Scientist: The target is a bacterial glutamine amidotransferase: MKTLIIDNYDSFTNNIAQYVYRVTNVSPVVVTNDYPFHKINLSEFNNIILSPGPGTPEKDEDFGICKRIIKEVNMPILGICLGHQGINHCFGGEVGKAPKPVHGYKELIVNSGDNLFKGLPNSFFAVRYHSLICTKLAPSLEATAYTQDGLIMAIAHKELPIYGVQFHPESIDSEFGVELIKNFIDISAEKSYRRPLHVRDFA

The starting antibody Fv, numbered sequentially along each chain, is: VH: QVQLQESGPGLVKPSETLSLTCTVSGFSFKIEFWHWVRQAPGKGLEWLGVIAYDGTTDYNTPFTSRLTISVDTSKNQFSLKLSSVTAADTAVYYCARIFDMAFDHWGQGTLVTVSS VL: EIVLTQSPDFQSVTPKEKVTITCRASQSIDDYLHWYQQKPDQSPKLLIKHASTLESGIPSRFSGSGSGTDFTLTINSLEAEDAATYYCQQSYSSPKTFGQGTKLEIK

All structures and binding effects here are computed, not measured.

Does the variant with heavy E32N and Y53F gain or lose affinity?

Colleague: It gains predicted affinity and becomes the reference. In CDR-H1, Glu32 rests against target Tyr146, whereas the shorter, neutral Asn only grazes that ring and Val110. In CDR-H2, Phe53 keeps the tyrosine's contact with target Asn122. Shedding a charge or a hydroxyl may make burial easier, but neither mutation can be credited alone.

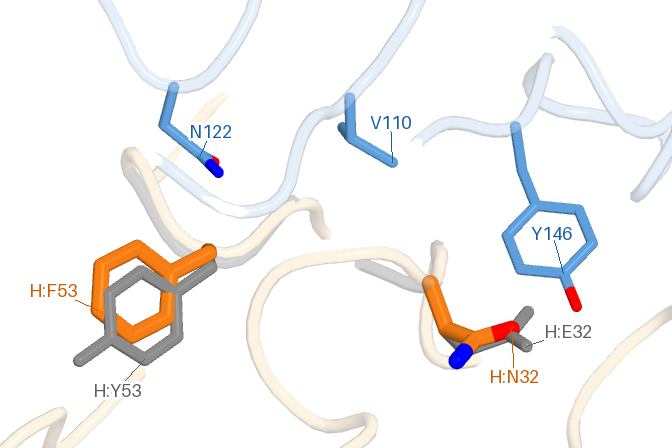
Heavy E32N and Y53F, with old side chains gray, new ones orange, and target Val110, Asn122 and Tyr146 blue. In every panel, a dashed line is a polar contact in that particular model; only those that persist from model to model count as bonds in the text.

Scientist: Compared with the reference, do heavy F33H and I98R improve binding?

Colleague: No, predicted binding declines sharply. Heavy Phe33 lies against target Leu108, Val110, Thr147 and Gln148, while Ile98 in CDR-H3 meets target Asp149. The variant cannot be placed reliably, so its contacts are unknown. Histidine may suit that partly hydrophobic patch poorly, or arginine may not fit.

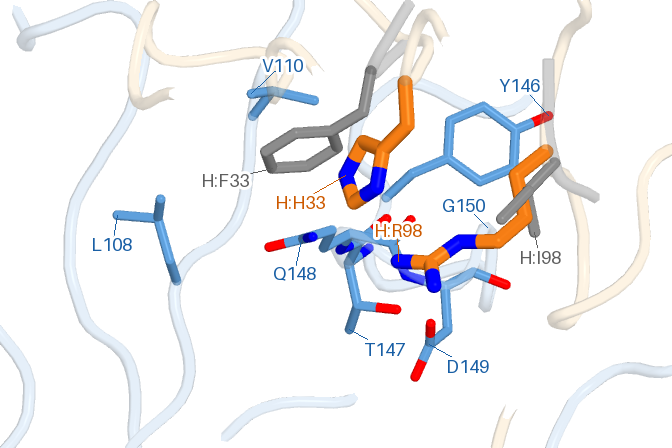
Heavy F33H and I98R laid onto the reference pose, near target Leu108, Val110, Gln148 and Asp149.

Scientist: Do heavy I31V and F33W sacrifice binding strength?

Colleague: No, modelled strength improves, and both carry forward. Heavy Val31 keeps target Ser112, Thr144 and Tyr146 but loses Asn111. Heavy Trp33 retains phenylalanine's contacts and adds hydrogen bonds to the backbone of target Tyr146 and Thr147, a plausible contribution. Heavy Asn32, Val50 and Ala52 settle against target Tyr146, Gln148 and Val110 respectively, while heavy Lys30 and Asp54 lose backbone hydrogen bonds to target Asn122.

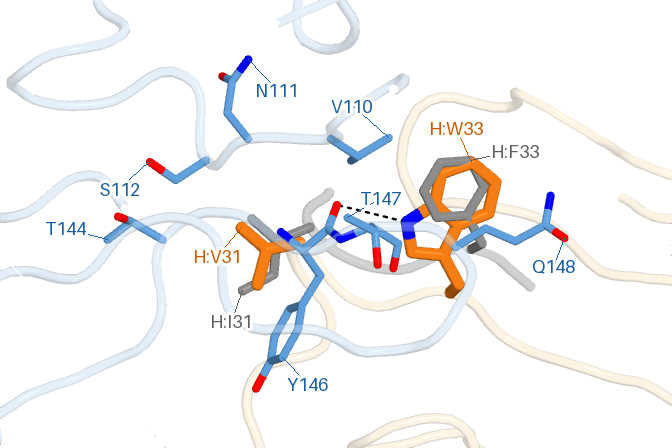
Heavy I31V and F33W with target Val110, Ser112, Tyr146 and Thr147.

Scientist: Would light Y92D raise or lower binding?

Colleague: Neither; predicted binding is about unchanged, so the reference stays. Tyr92 in CDR-L3 only brushes target Lys100. Aspartate brings a backbone hydrogen bond to that lysine, but heavy Met101 loses its packing against target Asp149, perhaps cancelling the benefit.

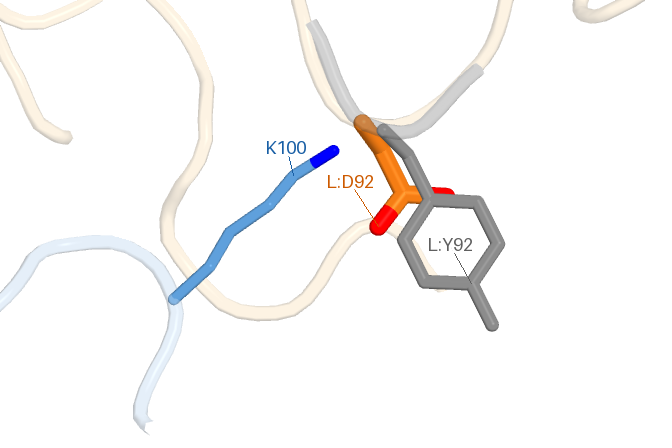
Light Y92D beside target Lys100.

Scientist: Would heavy D54N strengthen the grip?

Colleague: No, it weakens the predicted grip. Both versions of this CDR-H2 residue touch target Asn122 and hydrogen-bond to Ser123. Heavy Lys30 stops packing against target Ser112, but the contacts give no clear explanation. The negative charge itself may matter.

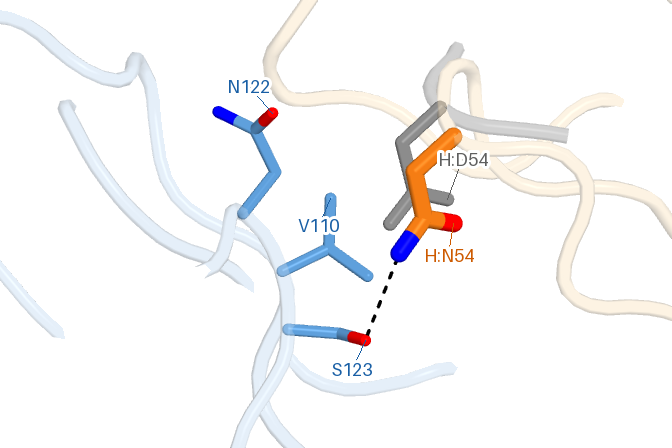
Heavy D54N with target Val110, Asn122 and Ser123.

Scientist: Is the heavy F53S variant a stronger binder than the reference?

Colleague: Yes, it is predicted to be stronger, and it becomes the reference. Phenylalanine simply leans on target Asn122, whereas serine hydrogen-bonds to it. A small hydroxyl side chain seems a better partner for that amide, even though heavy Lys30 again loses its packing against target Ser112.

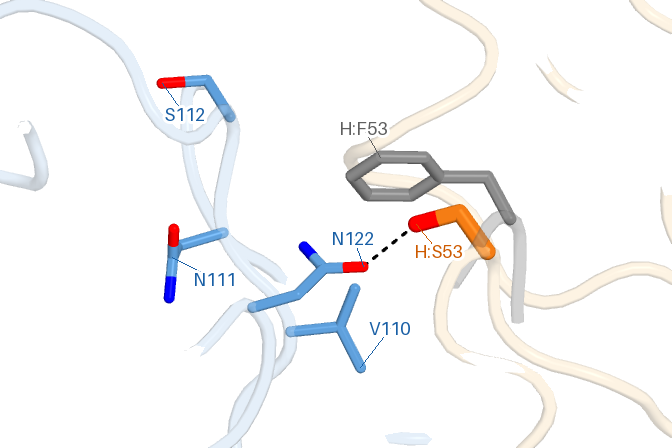
Heavy F53S with target Val110, Asn111, Ser112 and Asn122.

Scientist: Tell me whether heavy W33F gains or loses affinity.

Colleague: It loses a great deal of predicted affinity. Phenylalanine gives up target Leu108 and the hydrogen bonds to the Tyr146 and Thr147 backbone, and heavy Asn32 slips off target Tyr146. This reversal isolates tryptophan's value, which probably comes from combining a broad ring with a hydrogen-bond donor.

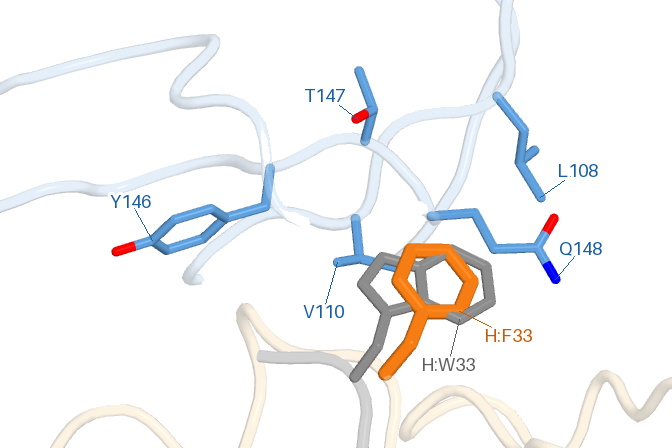
Heavy W33F with target Leu108, Val110, Tyr146, Thr147 and Gln148.

Scientist: Does the light Y92N version have improved binding?

Colleague: No, computed binding is on a par, and tyrosine stays. As with aspartate, a glancing contact with target Lys100 becomes a backbone hydrogen bond, while heavy Met101 no longer nestles against target Asp149.

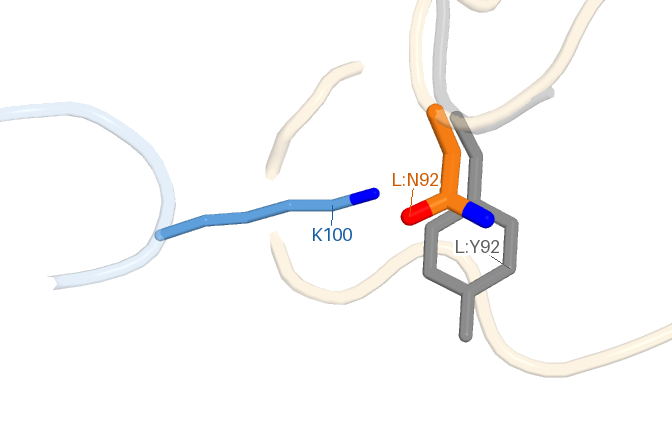
Light Y92N beside target Lys100.

Scientist: Do heavy N32M and H35L cost any binding strength?

Colleague: Yes, the predicted cost is large. Methionine touches target Tyr146 just as asparagine does. Further along CDR-H1, His35 skims target Gln148, but leucine finds no lasting contact. Heavy Trp33 also loses its hydrogen bond to target Tyr146, so either mutation may disturb how the loop sits.

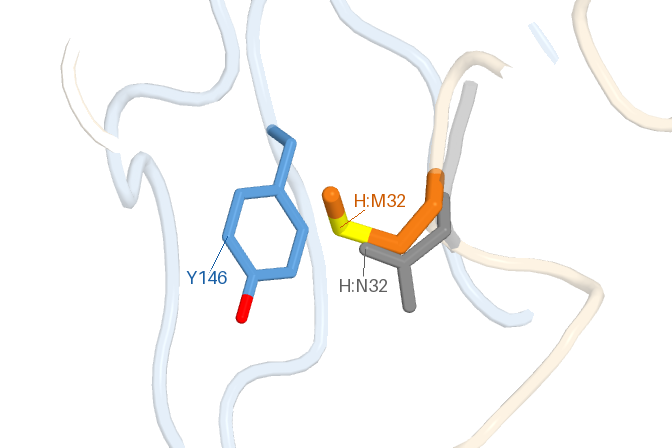
Heavy N32M beside target Tyr146.

Scientist: Relative to the reference, would heavy W33F with S53Y raise or lower binding?

Colleague: Lower it, the predictions say. Heavy Phe33 keeps the ring contacts but lacks tryptophan's hydrogen bonds, and heavy Tyr53 trades serine's bond to target Asn122 for packing. Heavy Val50 leaves target Gln148, while heavy Lys30 gains a backbone hydrogen bond to target Asn122. The drop is smaller than for W33F alone, so tyrosine cannot be assumed to add harm here.

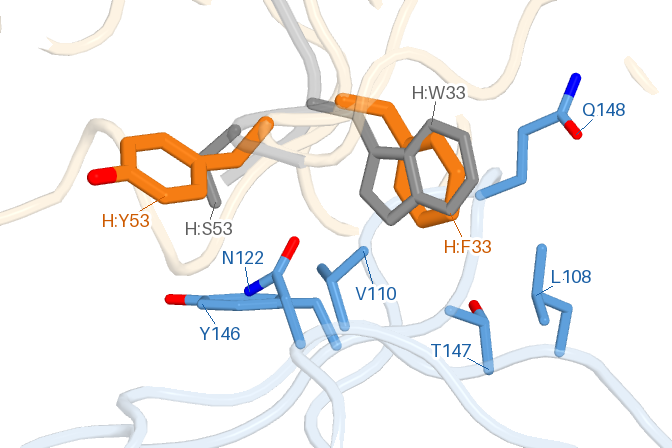
Heavy W33F and S53Y with target Leu108, Asn122, Tyr146 and Thr147.

Scientist: Would light Y92Q tighten the hold on the target?

Colleague: No, modelled binding stays roughly where it is, and the reference stands. Glutamine also replaces tyrosine's faint touch on target Lys100 with a backbone hydrogen bond, again losing the packing between heavy Met101 and target Asp149.

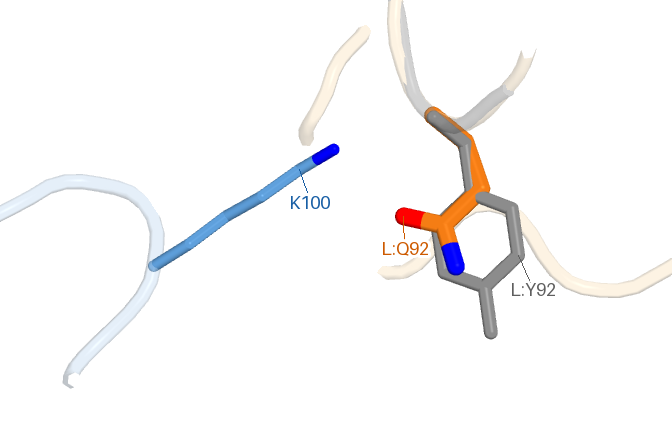
Light Y92Q beside target Lys100.

Scientist: Is the variant with heavy S53Q and T56W a stronger binder?

Colleague: No, it is predicted to be far weaker. Heavy Gln53 touches target Asn122 without serine's hydrogen bond. Heavy Thr56 grazes target Leu108 and Ser123, whereas tryptophan rests on Leu108, and heavy Asp54 gains a bond to the backbone of target Ser123. The lost bond or the extra bulk in CDR-H2 may outweigh those additions.

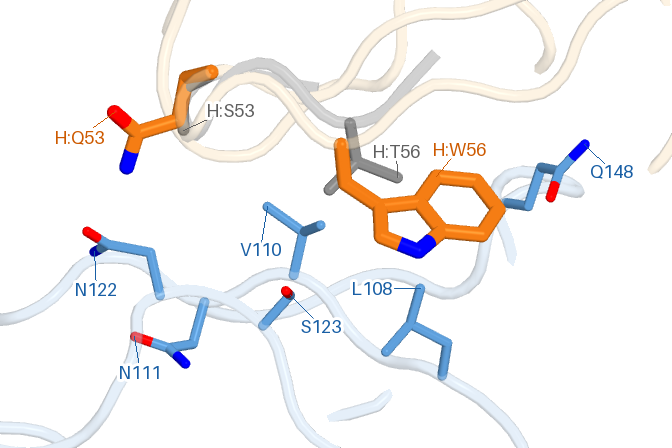
Heavy S53Q and T56W with target Leu108, Asn122 and Ser123.

Scientist: Does heavy D58E with light Y92D gain or lose affinity?

Colleague: Neither; predicted affinity is about the same, so neither is kept. Asp58 in CDR-H2 hardly reaches target Gln148, while the longer glutamate hydrogen-bonds to it. Light Asp92 turns a faint contact with target Lys100 into a salt bridge. However, heavy Trp33 loses its bond to target Tyr146, and heavy Met101 its packing against target Asp149. Those losses, or the cost of stripping water from charges, may offset the gains.

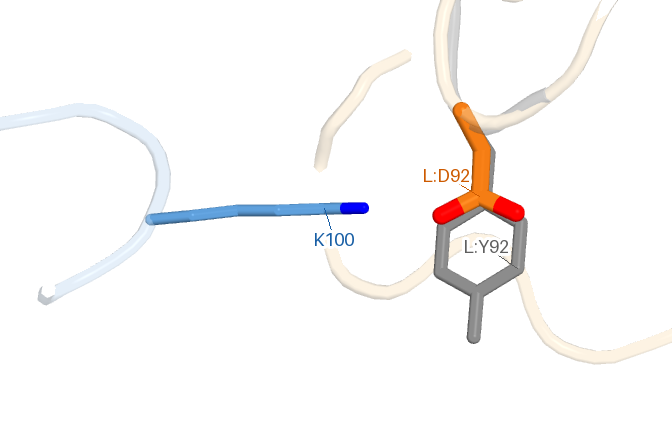
Light Y92D beside target Lys100.

Scientist: Does binding improve with heavy S53N and D58K?

Colleague: No, computed binding declines. Heavy Asn53 only brushes target Asn122, losing serine's hydrogen bond, and heavy Lys58 has as little contact with target Gln148 as aspartate does. The missing bond is a plausible cause, though the charge reversal could contribute.

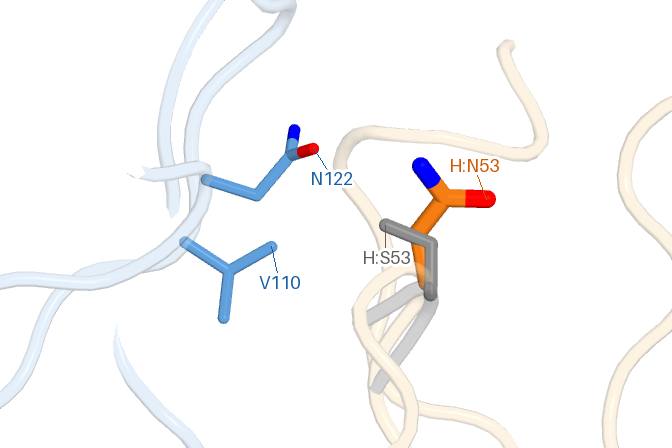
Heavy S53N with target Val110 and Asn122.

Scientist: Does heavy V31F sacrifice binding strength?

Colleague: Yes, predicted strength falls steeply. In the current reference, heavy Val31 fits against target Asn111, Ser112, Thr144 and Tyr146, and phenylalanine adds Val110 and Ala143. Light Tyr92 gains a backbone hydrogen bond to target Lys100, but heavy Trp33 loses its bond to target Tyr146. The ring may crowd CDR-H1 despite touching more of the target.

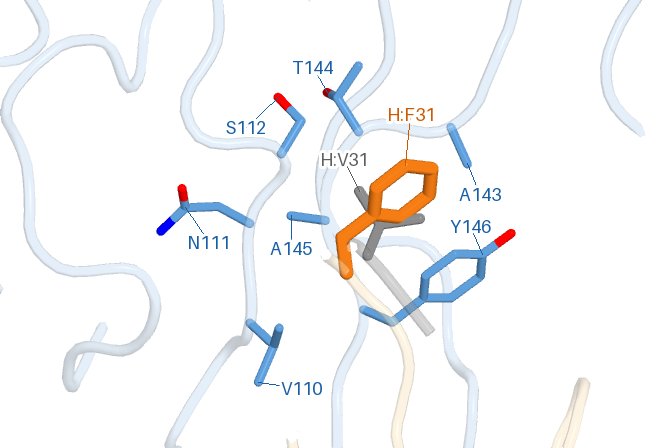
Heavy V31F with target Val110, Asn111, Ser112, Ala143, Thr144 and Tyr146.

Scientist: Would heavy N32F and V50L be expected to raise or lower binding?

Colleague: They are expected to lower it greatly. Heavy positions 32 and 50 still meet target Tyr146 and Gln148 respectively, so the larger side chains find no new partners. Heavy Trp33 again loses its bond to target Tyr146. That also happens without penalty in the heavy D58E and light Y92D variant, so it is an incomplete explanation.

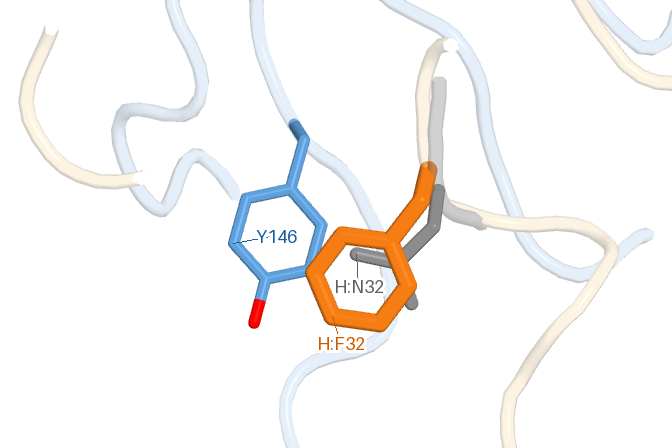
Heavy N32F beside target Tyr146.

Scientist: Would heavy I98V strengthen the grip?

Colleague: No, predicted binding hardly moves, and isoleucine stays. Both side chains sit against target Asp149, suggesting that the extra carbon contributes little at this CDR-H3 position.

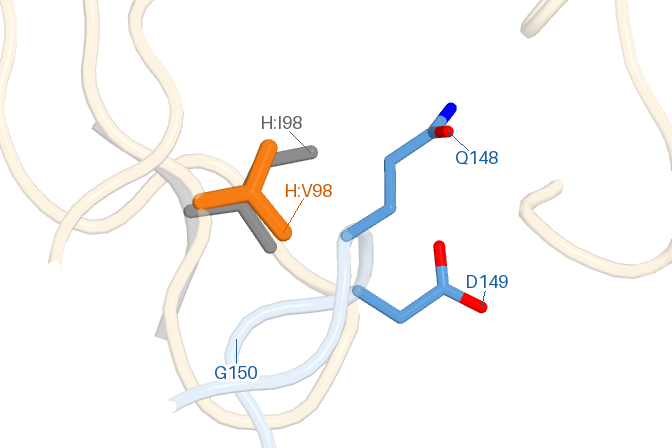
Heavy I98V with target Gln148, Asp149 and Gly150.

Scientist: Which design is best overall?

Colleague: The reference carrying heavy I31V, E32N, F33W and Y53S. Its interface is confidently modelled, and it is predicted to bind far better than the start: VH: QVQLQESGPGLVKPSETLSLTCTVSGFSFKVNWWHWVRQAPGKGLEWLGVIASDGTTDYNTPFTSRLTISVDTSKNQFSLKLSSVTAADTAVYYCARIFDMAFDHWGQGTLVTVSS VL: EIVLTQSPDFQSVTPKEKVTITCRASQSIDDYLHWYQQKPDQSPKLLIKHASTLESGIPSRFSGSGSGTDFTLTINSLEAEDAATYYCQQSYSSPKTFGQGTKLEIK

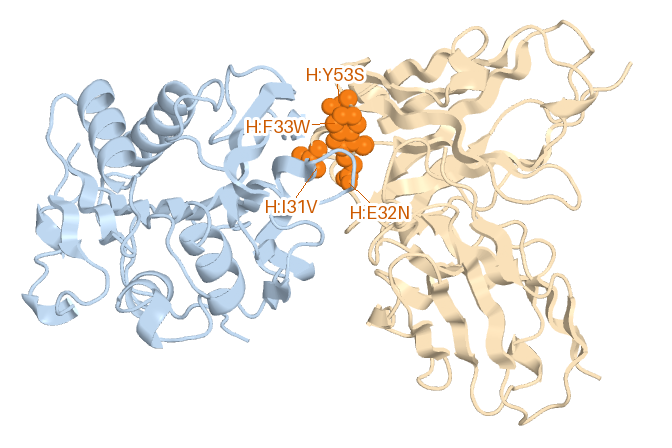
The final complex, with the target pale blue, the binder pale orange and side chains that differ from the start as orange spheres.

Scientist: What does this target want from a binder?

Colleague: The predictions most clearly favor tryptophan at heavy 33, covering target Leu108 and Val110 while bonding to the backbone of Tyr146 and Thr147. They also favor a small hydrogen-bonding serine at heavy 53 for target Asn122, aspartate over asparagine at heavy 54, and compact heavy Val31 and Asn32 against target Tyr146.

Other modelled contacts come from positions never varied. Heavy Phe99 lies against target Tyr146 and Ile152, and heavy Asp100 and Met101 pair backbones with target Gly150 and Asp149. Light Tyr32 and His50 cover target Pro99, and light Lys96 forms a salt bridge with target Asp149.

The predictions argue against phenylalanine at heavy 31 or 33. Larger residues at heavy 32, 50, 56 and 98, and leucine at heavy 35, also look risky, though that evidence comes from paired mutations. New polar contacts from light 92 or heavy 58 bring no net predicted gain, so a close fit around heavy Trp33 and Ser53 appears to matter more than added contacts.